# Shaping a minibinder around a target phenylalanine

A phenylalanine on a strand of the target was the landmark of this binding site, with a loop leucine beside it and two arginines nearby. The target was a chalcone isomerase domain-containing protein from Pandoraea, possibly a single domain of it, and the binder was a helical miniprotein of 70 residues. All structures and binding outcomes described here were computed, not measured.

Target sequence: MATRPAFALWLRMACLLTAVAVAPHAQAFDVGQLASQETPAVRLVGHGSFTRLGFHLYDAELFSGADRVSANWSAHPLVLDLRYARSFTSHTLVQRSLIEMTKLQVATDAERQHWADELARILPDVSAGQHLTGVFRPGDGTRFFSDGKLIGRIAGDAFGRAFFAIWLDPRTSAPDLRAELISDAR

Starting binder sequence: SLVDEFRRFLERKSREAAEAKAQGSPAGLEKIRAQVREGYEIMKAIANDKRLPEDIKEMKRMKDEWLARN

Predicted structure:
């Protein structure tokens, strides 16, 4: 079918507009939108990278309902977002979480094992660039998201205190990351 | 690659070990040796999750040789 030059230009413009309209599939995950939707009382308080011995493992952002993140951090809503720099299996993520909570002596052995079993049901394998987000609300528990999609929930404030202690307890294995995560808590 | 990344890590640790030896610091050297062991465990976990057993074997050989020299 022969097309006039002006008509062909018109079709190219329409295809360009169509391509722009389809771009929502490539839209980046917005942690701030998730945080506002899940718990509107929080603000970004810090961001950092977890690098151990020069190996970059993930980037992190922390949101809190508190003006300042302190020893009483679990009294307020929290959102912690991890963007992984490396691939990890669910098994590795769960085992690392259990190890860190055990090192910190948070909760009983039985409680930690129960939560590890629950985390094993919820946490996926992750690839580099994927996000896992935890949203803790006092009195409500912790909801988990993978790239913004709800993947599960663990009830209870005790879990929230124990799990987020991994990053926020002064005795954390990641003191440089902790300092970055709470650097703007004013 | 993971092996290249681990090689660069060991090169950094070799420089730190040389400094500790020059300062006559056995505690400083032992700290660096512990970091090399930990660095291997981190890289092993990454390689294992990616199902790269040949990289694990090579990095283990590199770690063992480094510790024997230092």
């Amino acid at each position: 079918m022969a097309t006039r030059p002006a008509f062909a230009l018109w079709l190219r413009m329409a295809c360009l507009l169509t391509a722009v309209a389809v771009a929502p599939h490539a839209q980046a995950f917005d942690v701030g939108q998730l945080a506002s939707q899940e718990t509107p009382a929080v603000r970004l308080v810090g961001h950092g990278s977890f690098t151990r011995l020069g190996f970059h493992l993930y980037d992190a952002e922390l949101f809190s309902g508190a003006d300042r993140v302190s020893a009483n951090w679990s009294a307020h809503p929290l959102v912690l977002d991890l963007r992984y720099a490396r691939s990890f299996t669910s098994h590795t993520l769960v085992q690392r979480s259990l190890i860190e909570m055990t090192k910190l002596q948070v909760a009983t052995d039985a409680e930690r094992q129960h939560w590890a079993d629950e985390l094993a049901r919820i946490l996926p394998d992750v690839s580099a660039g994927q996000h896992l987000t935890g949203v803790f609300r006092p009195g409500d528990g912790t909801r988990f998201f993978s790239d913004g999609k709800l993947i599960g929930r663990i009830a209870g404030d005790a879990f929230g205190r124990a799990f987020f202690a991994i990053w926020l307890d002064p005795r954390t294995s990641a003191p440089d990351l902790r300092a970055e995560l709470i650097s703007d808590a004013r | 690659s993971l092996v290249d990344e681990f090689r660069r890590f060991l090169e950094r640790k070799s420089r730190e070990a040389a400094e500790a030896k020059a300062q006559g610091s056995p505690a400083g050297l032992e700290k660096i040796r512990a970091q090399v062991r930990e660095g291997y465990e981190i890289m092993k976990a990454i390689a294992n999750d990616k199902r790269l057993p040949e990289d694990i074997k090579e990095m283990k050989r590199m770690k063992d040789e480094w510790l024997a020299r230092n």

Each trial made replacements in the best binder so far, called the reference, and was compared with it. The starting design was the first reference.

## Trial 1: Ile42Asp

Ile42, on the binder's second helix, rested against target Arg52 and the landmark Phe55. With aspartate there, predicted binding was much weaker, and no reliable pose emerged. A short, charged side chain probably could not cover the ring, and even a nearby arginine might not repay the cost of stripping water from it.

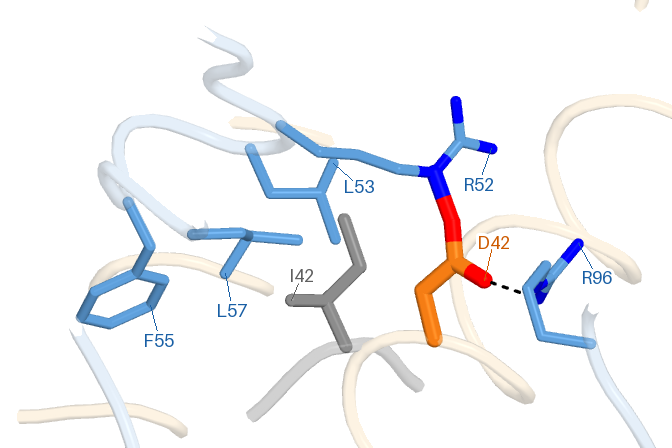
Ile42Asp beside target Arg52 and Phe55, with the old side chain gray, the new one orange and target residues blue. The close-ups each come from a single predicted structure, whose polar contacts are dashed; a bond that most other predictions lack is treated as absent in the text.

## Trial 2: Gly39Gln

Binder Gly39, a helical turn earlier, only grazed target Leu53 and Phe55. Glutamine was expected to reduce affinity sharply. The binder could no longer be placed with confidence, suggesting that glycine's lack of a side chain had let the helix approach closely.

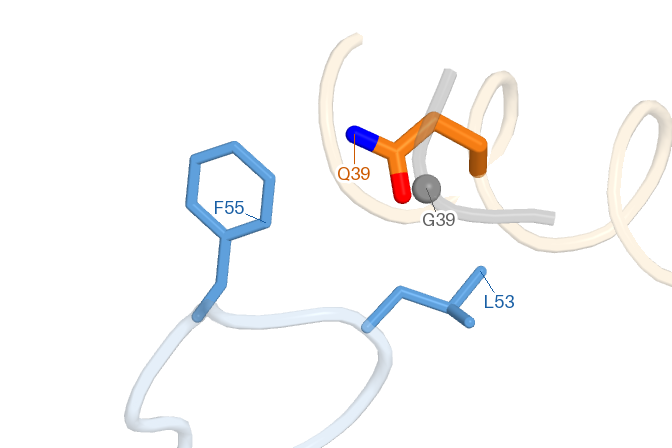
Gly39Gln with target Leu53 and Phe55.

## Trial 3: Phe9Tyr

From the binder's first helix, Phe9 lay against target Leu53 and Phe55. The tyrosine variant was expected to be a weaker binder, and its pose was uncertain. Tyrosine adds only a hydroxyl, which may have lacked room or a hydrogen-bond partner in this oily patch.

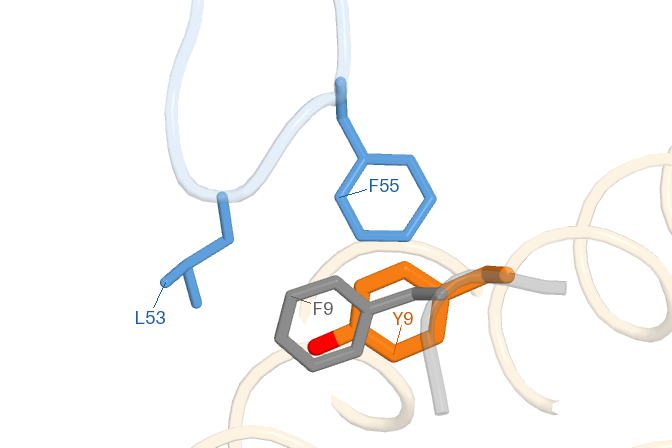
Phe9Tyr with target Leu53 and Phe55.

## Trial 4: Phe9Pro/Glu38Arg

This pair replaced binder Phe9, the neighbour of target Leu53 and Phe55, and binder Glu38, which touched that leucine and formed a salt bridge with target Arg52. The modelled interaction got much weaker, leaving no dependable pose. Either replacement could have been responsible: proline removes the ring and disrupts helices, while arginine would set one positive charge against another.

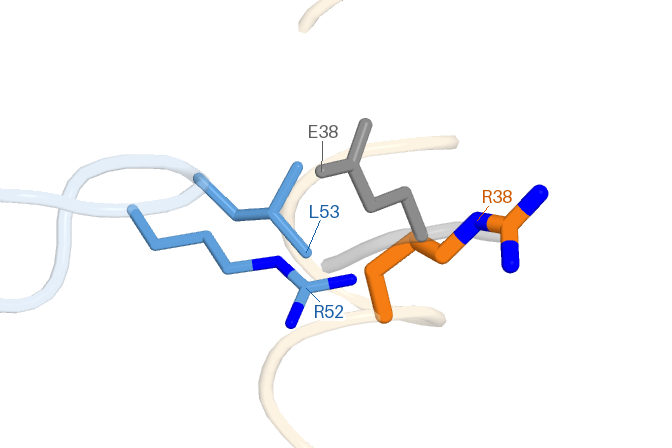
Glu38Arg near target Arg52 and Leu53.

## Trial 5: Glu38Ile

Binder Glu38, the partner of target Arg52 and Leu53, was next replaced alone. Predicted binding was weaker. Isoleucine still leaned on the leucine but could not form the salt bridge, so the lost charge pairing was the likely cost.

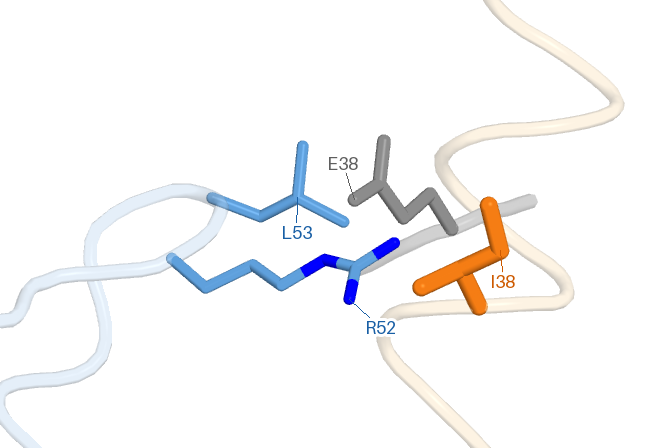
Glu38Ile near target Arg52 and Leu53.

## Trial 6: Glu38Phe

An aromatic ring took the place of the same binder glutamate, facing target Arg52 and Leu53. This was expected to reduce affinity greatly, and no convincing pose was found. Phenylalanine also gave up the charge, and its rigid bulk was probably harder to accommodate than isoleucine.

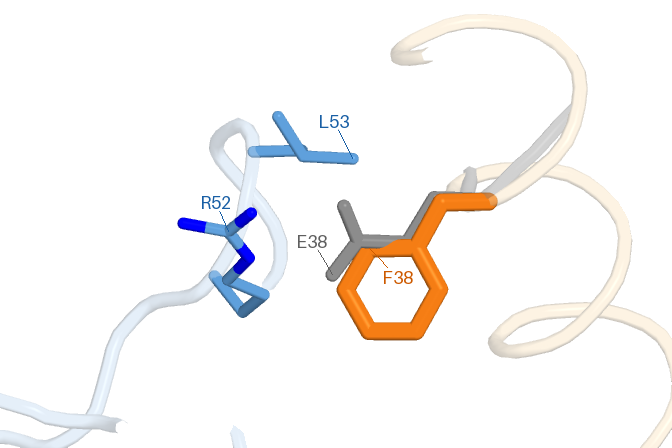
Glu38Phe laid onto the reference pose, with target Arg52 and Leu53.

## Trial 7: Glu5Ser/Ile42Met

Binder Glu5 touched target Phe55 and formed a salt bridge with target Arg86, while binder Ile42 met target Arg52 and Phe55. The double variant was expected to be a far weaker binder. Its placement was unresolved. Serine cannot keep a salt bridge, and flexible methionine may fit less snugly than isoleucine, but their effects could not be separated.

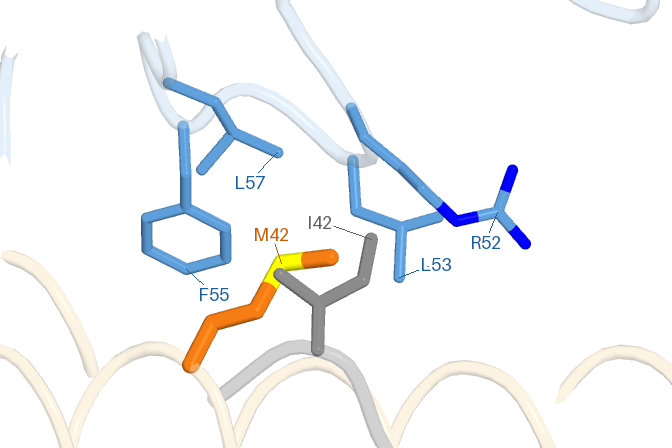
Ile42Met among target Arg52, Leu53, Phe55 and Leu57.

## Trial 8: Glu38Ala/Ile42Met

Both original binder residues contacted target Arg52, with Glu38 also reaching target Leu53 and Ile42 reaching target Phe55. The modelled interaction got weaker, and the pose was again unreliable. Loss of the glutamate's charge would fit the earlier results at position 38, though methionine may have contributed.

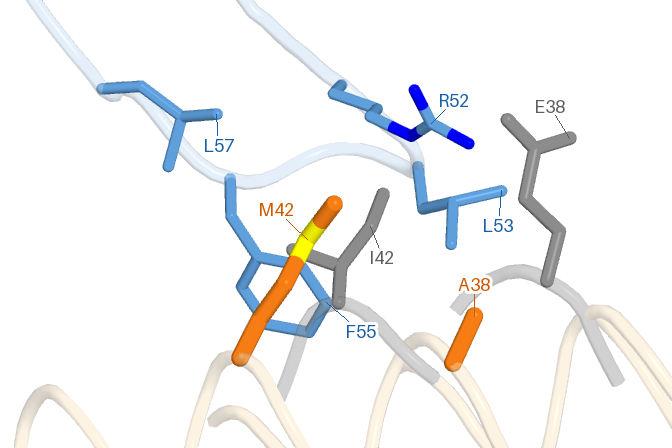
Glu38Ala and Ile42Met with target Arg52, Leu53, Phe55 and Leu57.

## Trial 9: Leu2Val/Phe9Arg

Binder Leu2 merely brushed target Arg86, whereas binder Phe9 sat against target Leu53 and Phe55. Predicted binding was far weaker, with no trustworthy pose. Putting a charge into a hydrophobic contact seemed the likelier cause, although neither replacement was tested alone.

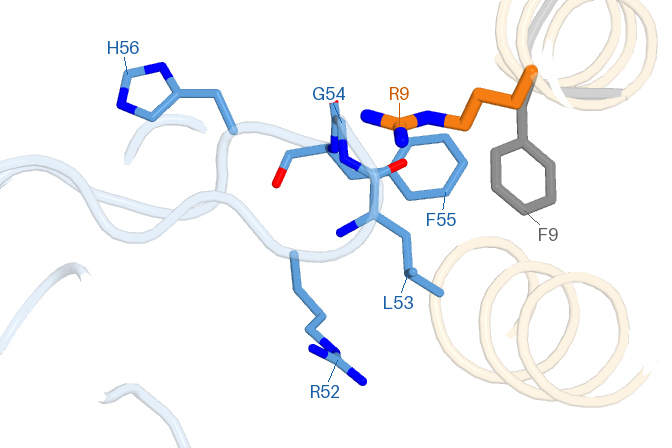
Phe9Arg laid onto the reference pose, beside target residues Arg52 through His56.

## Trial 10: Leu2Pro

Leu2, near the binder's amino terminus and in glancing contact with target Arg86, became proline. Predicted binding was essentially unchanged, and the starting design remained the reference. Proline made no lasting target contact. It was probably tolerated because the position was peripheral and a helix's first turn accepts proline readily.

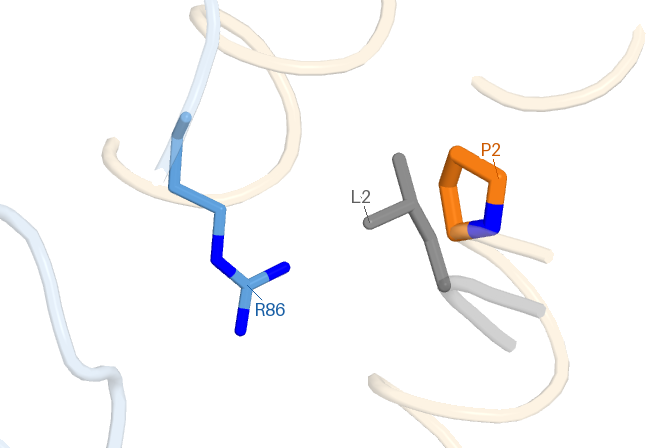
Leu2Pro with target Arg86.

## Trial 11: Gly39Leu

Binder Gly39, lightly touching target Leu53 and Phe55, now received a hydrophobic side chain. The modelled interaction got far weaker, and the binder found no clear placement. Since polar glutamine and nonpolar leucine fared alike, lack of space was the simplest explanation.

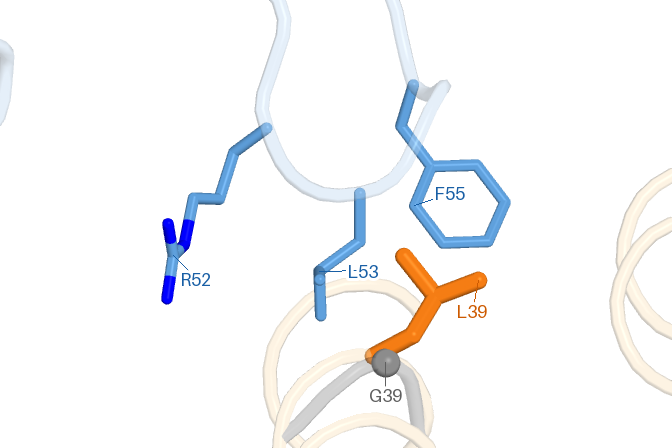
Gly39Leu laid onto the reference pose, with target Arg52, Leu53 and Phe55.

## Trial 12: Met43Leu

Met43, on the binder's second helix, lay against target Phe55. Leucine was expected to enhance affinity, and this variant became the reference. The new side chain touched the same ring, so the contacts alone did not explain the gain. Leucine favors helices and has less flexibility to lose on binding, which may have helped.

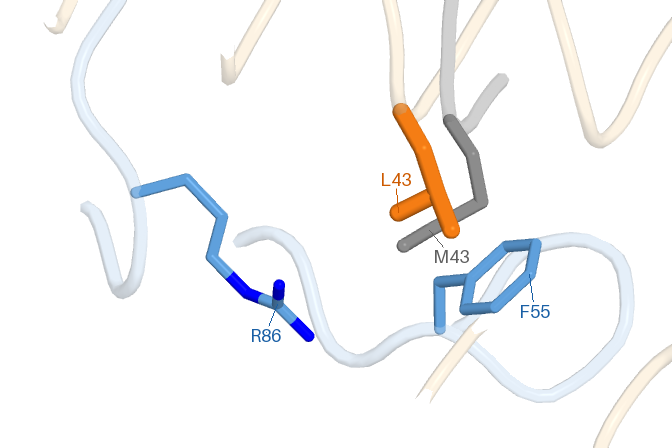
Met43Leu with target Phe55 and Arg86.

## Trial 13: Leu43Met/Lys63His

Binder Leu43, next to target Phe55, returned to methionine, while Lys63 on the binder's third helix, which had no regular target contact, became histidine. Predicted binding was much weaker. Methionine still met the ring, and histidine found no stable partner on the target. Undoing the previous replacement probably explained part of the loss, and histidine may have added to it indirectly, through the binder's fold or charge.

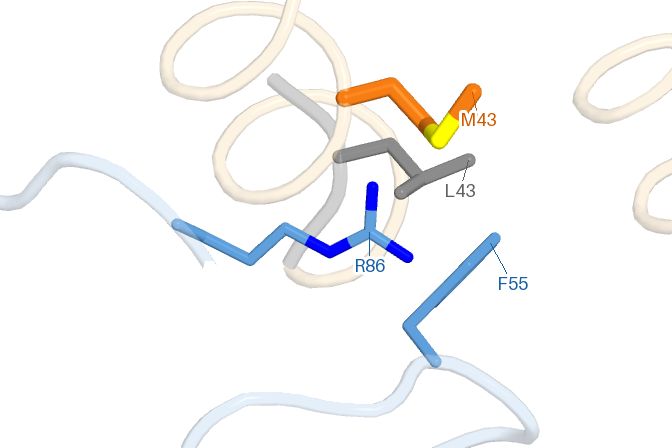
Leu43Met with target Phe55 and Arg86.

## Trial 14: Leu43Phe/Ile46Leu

Binder Leu43 contacted target Phe55, and binder Ile46 rested on target Arg86 and Phe88. Replacing both was expected to reduce affinity substantially, and no credible pose remained. Both positions stayed hydrophobic, which pointed to shape: the larger ring, the shifted branch point, or both may have spoiled the fit.

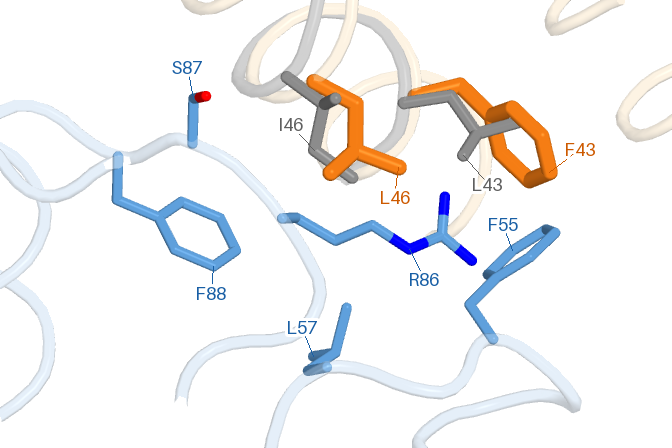
Leu43Phe and Ile46Leu laid onto the reference pose, with target Phe55, Arg86 and Phe88.

## Trial 15: Arg12Lys/Asp49Ser

Binder Arg12 hydrogen-bonded to the backbone of target Leu53. Binder Asp49 lay along target Ser87, Phe88 and Thr89, bonding to the threonine's backbone. The double variant was expected to be a much stronger binder and became the reference.

Lys12 had no persistent target contact. Ser49 stayed against target Ser87 and Phe88 and now hydrogen-bonded to the latter's backbone. Elsewhere, binder Ala45 gained contact with target Phe88 and binder Glu38 settled against target Arg52, while binder Glu5 lost its contact with target Phe55. A small, neutral serine may have let the helix sit better along the loop, but the gain could not be assigned to either replacement alone.

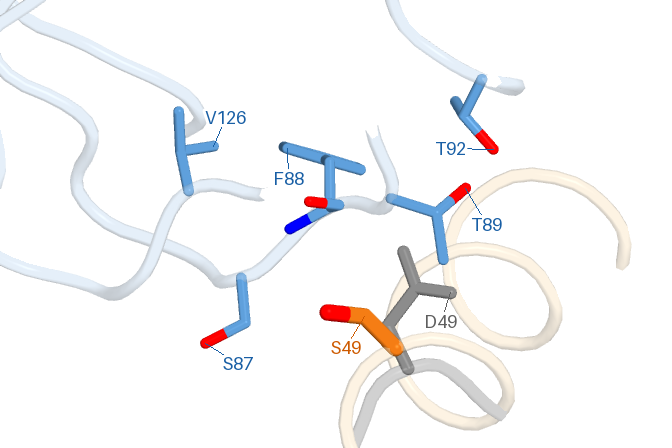
Asp49Ser with target Ser87, Phe88, Thr89, Thr92 and Val126.

## Trial 16: Ile42Tyr/Asn48Ser

Binder Ile42 pressed against target Arg52 and Phe55, while binder Asn48 just reached target Thr89. The modelled interaction got much weaker. Tyrosine kept the arginine contact but met target Leu57 in place of Phe55, which binder Glu5 touched once more. Serine remained as marginal as asparagine, so altered packing at position 42 was the more plausible cause, though it was not isolated.

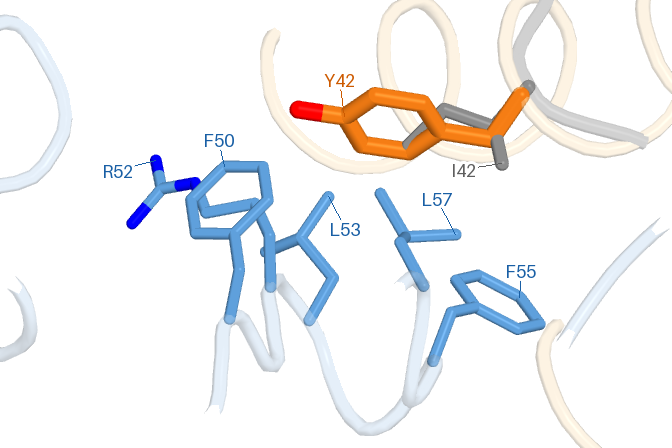
Ile42Tyr among target Phe50, Arg52, Leu53, Phe55 and Leu57.

## Trial 17: Glu5Pro/Phe9Ile

On the binder's first helix, Glu5 held the salt bridge to target Arg86, and Phe9 covered target Leu53 and Phe55. With both replaced, predicted binding was far weaker and the pose became uncertain. Proline removed the charge and may have distorted the helix, while isoleucine may have lacked the ring's reach.

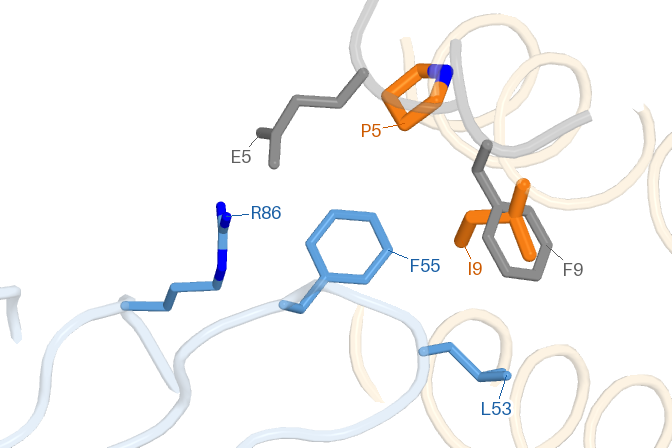
Glu5Pro and Phe9Ile with target Leu53, Phe55 and Arg86.

## Trial 18: Ile46Met/Ser49Asp

Binder Ile46 touched target Arg86 and Phe88, and binder Ser49 touched target Ser87 and Phe88, bonding to the latter's backbone. The pair of replacements was expected to reduce affinity greatly. Methionine retained only the arginine and aspartate only the serine. Both positions had thus let go of target Phe88, a likely reason for the loss, although each one's share was unknown.

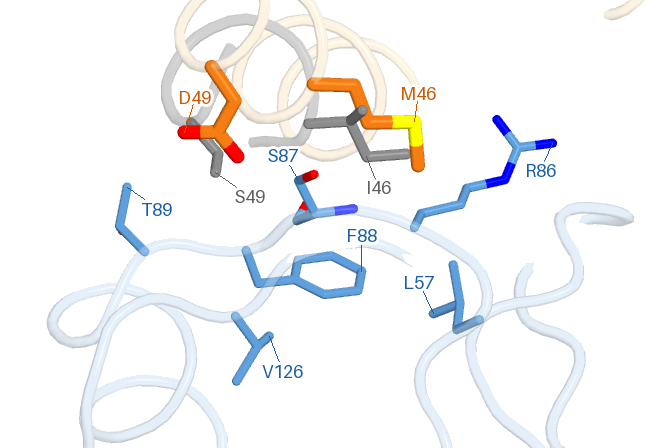
Ile46Met and Ser49Asp with target Arg86, Ser87, Phe88 and Thr89.

## What the target wanted from a binder

The best design came from trial 15 and carried Arg12Lys/Met43Leu/Asp49Ser. Its predicted binding was much stronger than that of the starting design, and its interface was modelled with confidence.

Final binder sequence: SLVDEFRRFLEKKSREAAEAKAQGSPAGLEKIRAQVREGYEILKAIANSKRLPEDIKEMKRMKDEWLARN

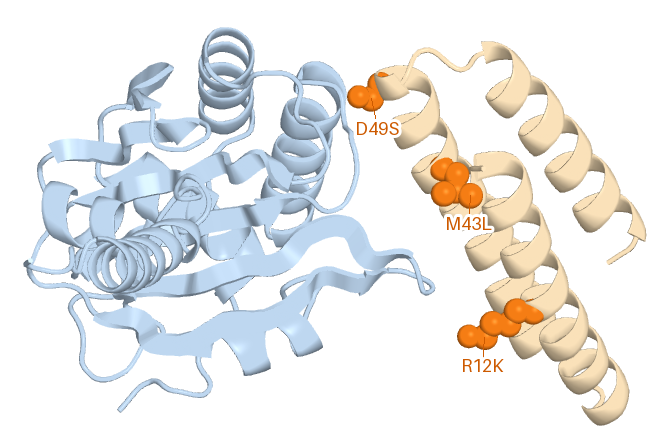
The final complex, with the target pale blue, the binder pale orange and the Arg12Lys, Met43Leu and Asp49Ser side chains as orange spheres.

The predictions favored a closely fitted hydrophobic surface around target Leu53 and Phe55, built from binder Phe9, Ile42 and Leu43, with binder Gln35 also touching the target leucine and Gly39 apparently leaving room for the approach. Around this core they favored glutamates facing the target's arginines: binder Glu38 with target Arg52 and, on less direct evidence, binder Glu5 with target Arg86. At target Phe88, the preferred arrangement combined binder Ala45 and Ile46 with a small, neutral hydrogen-bonding residue, Ser49.

The predictions argued against a bulky side chain at binder position 39, an acid at 42, an added hydroxyl on the ring at 9, and loss of the negative charge at 38. Paired replacements also cautioned against aromatic rings at 42 and 43, and against giving up the contacts with target Phe88.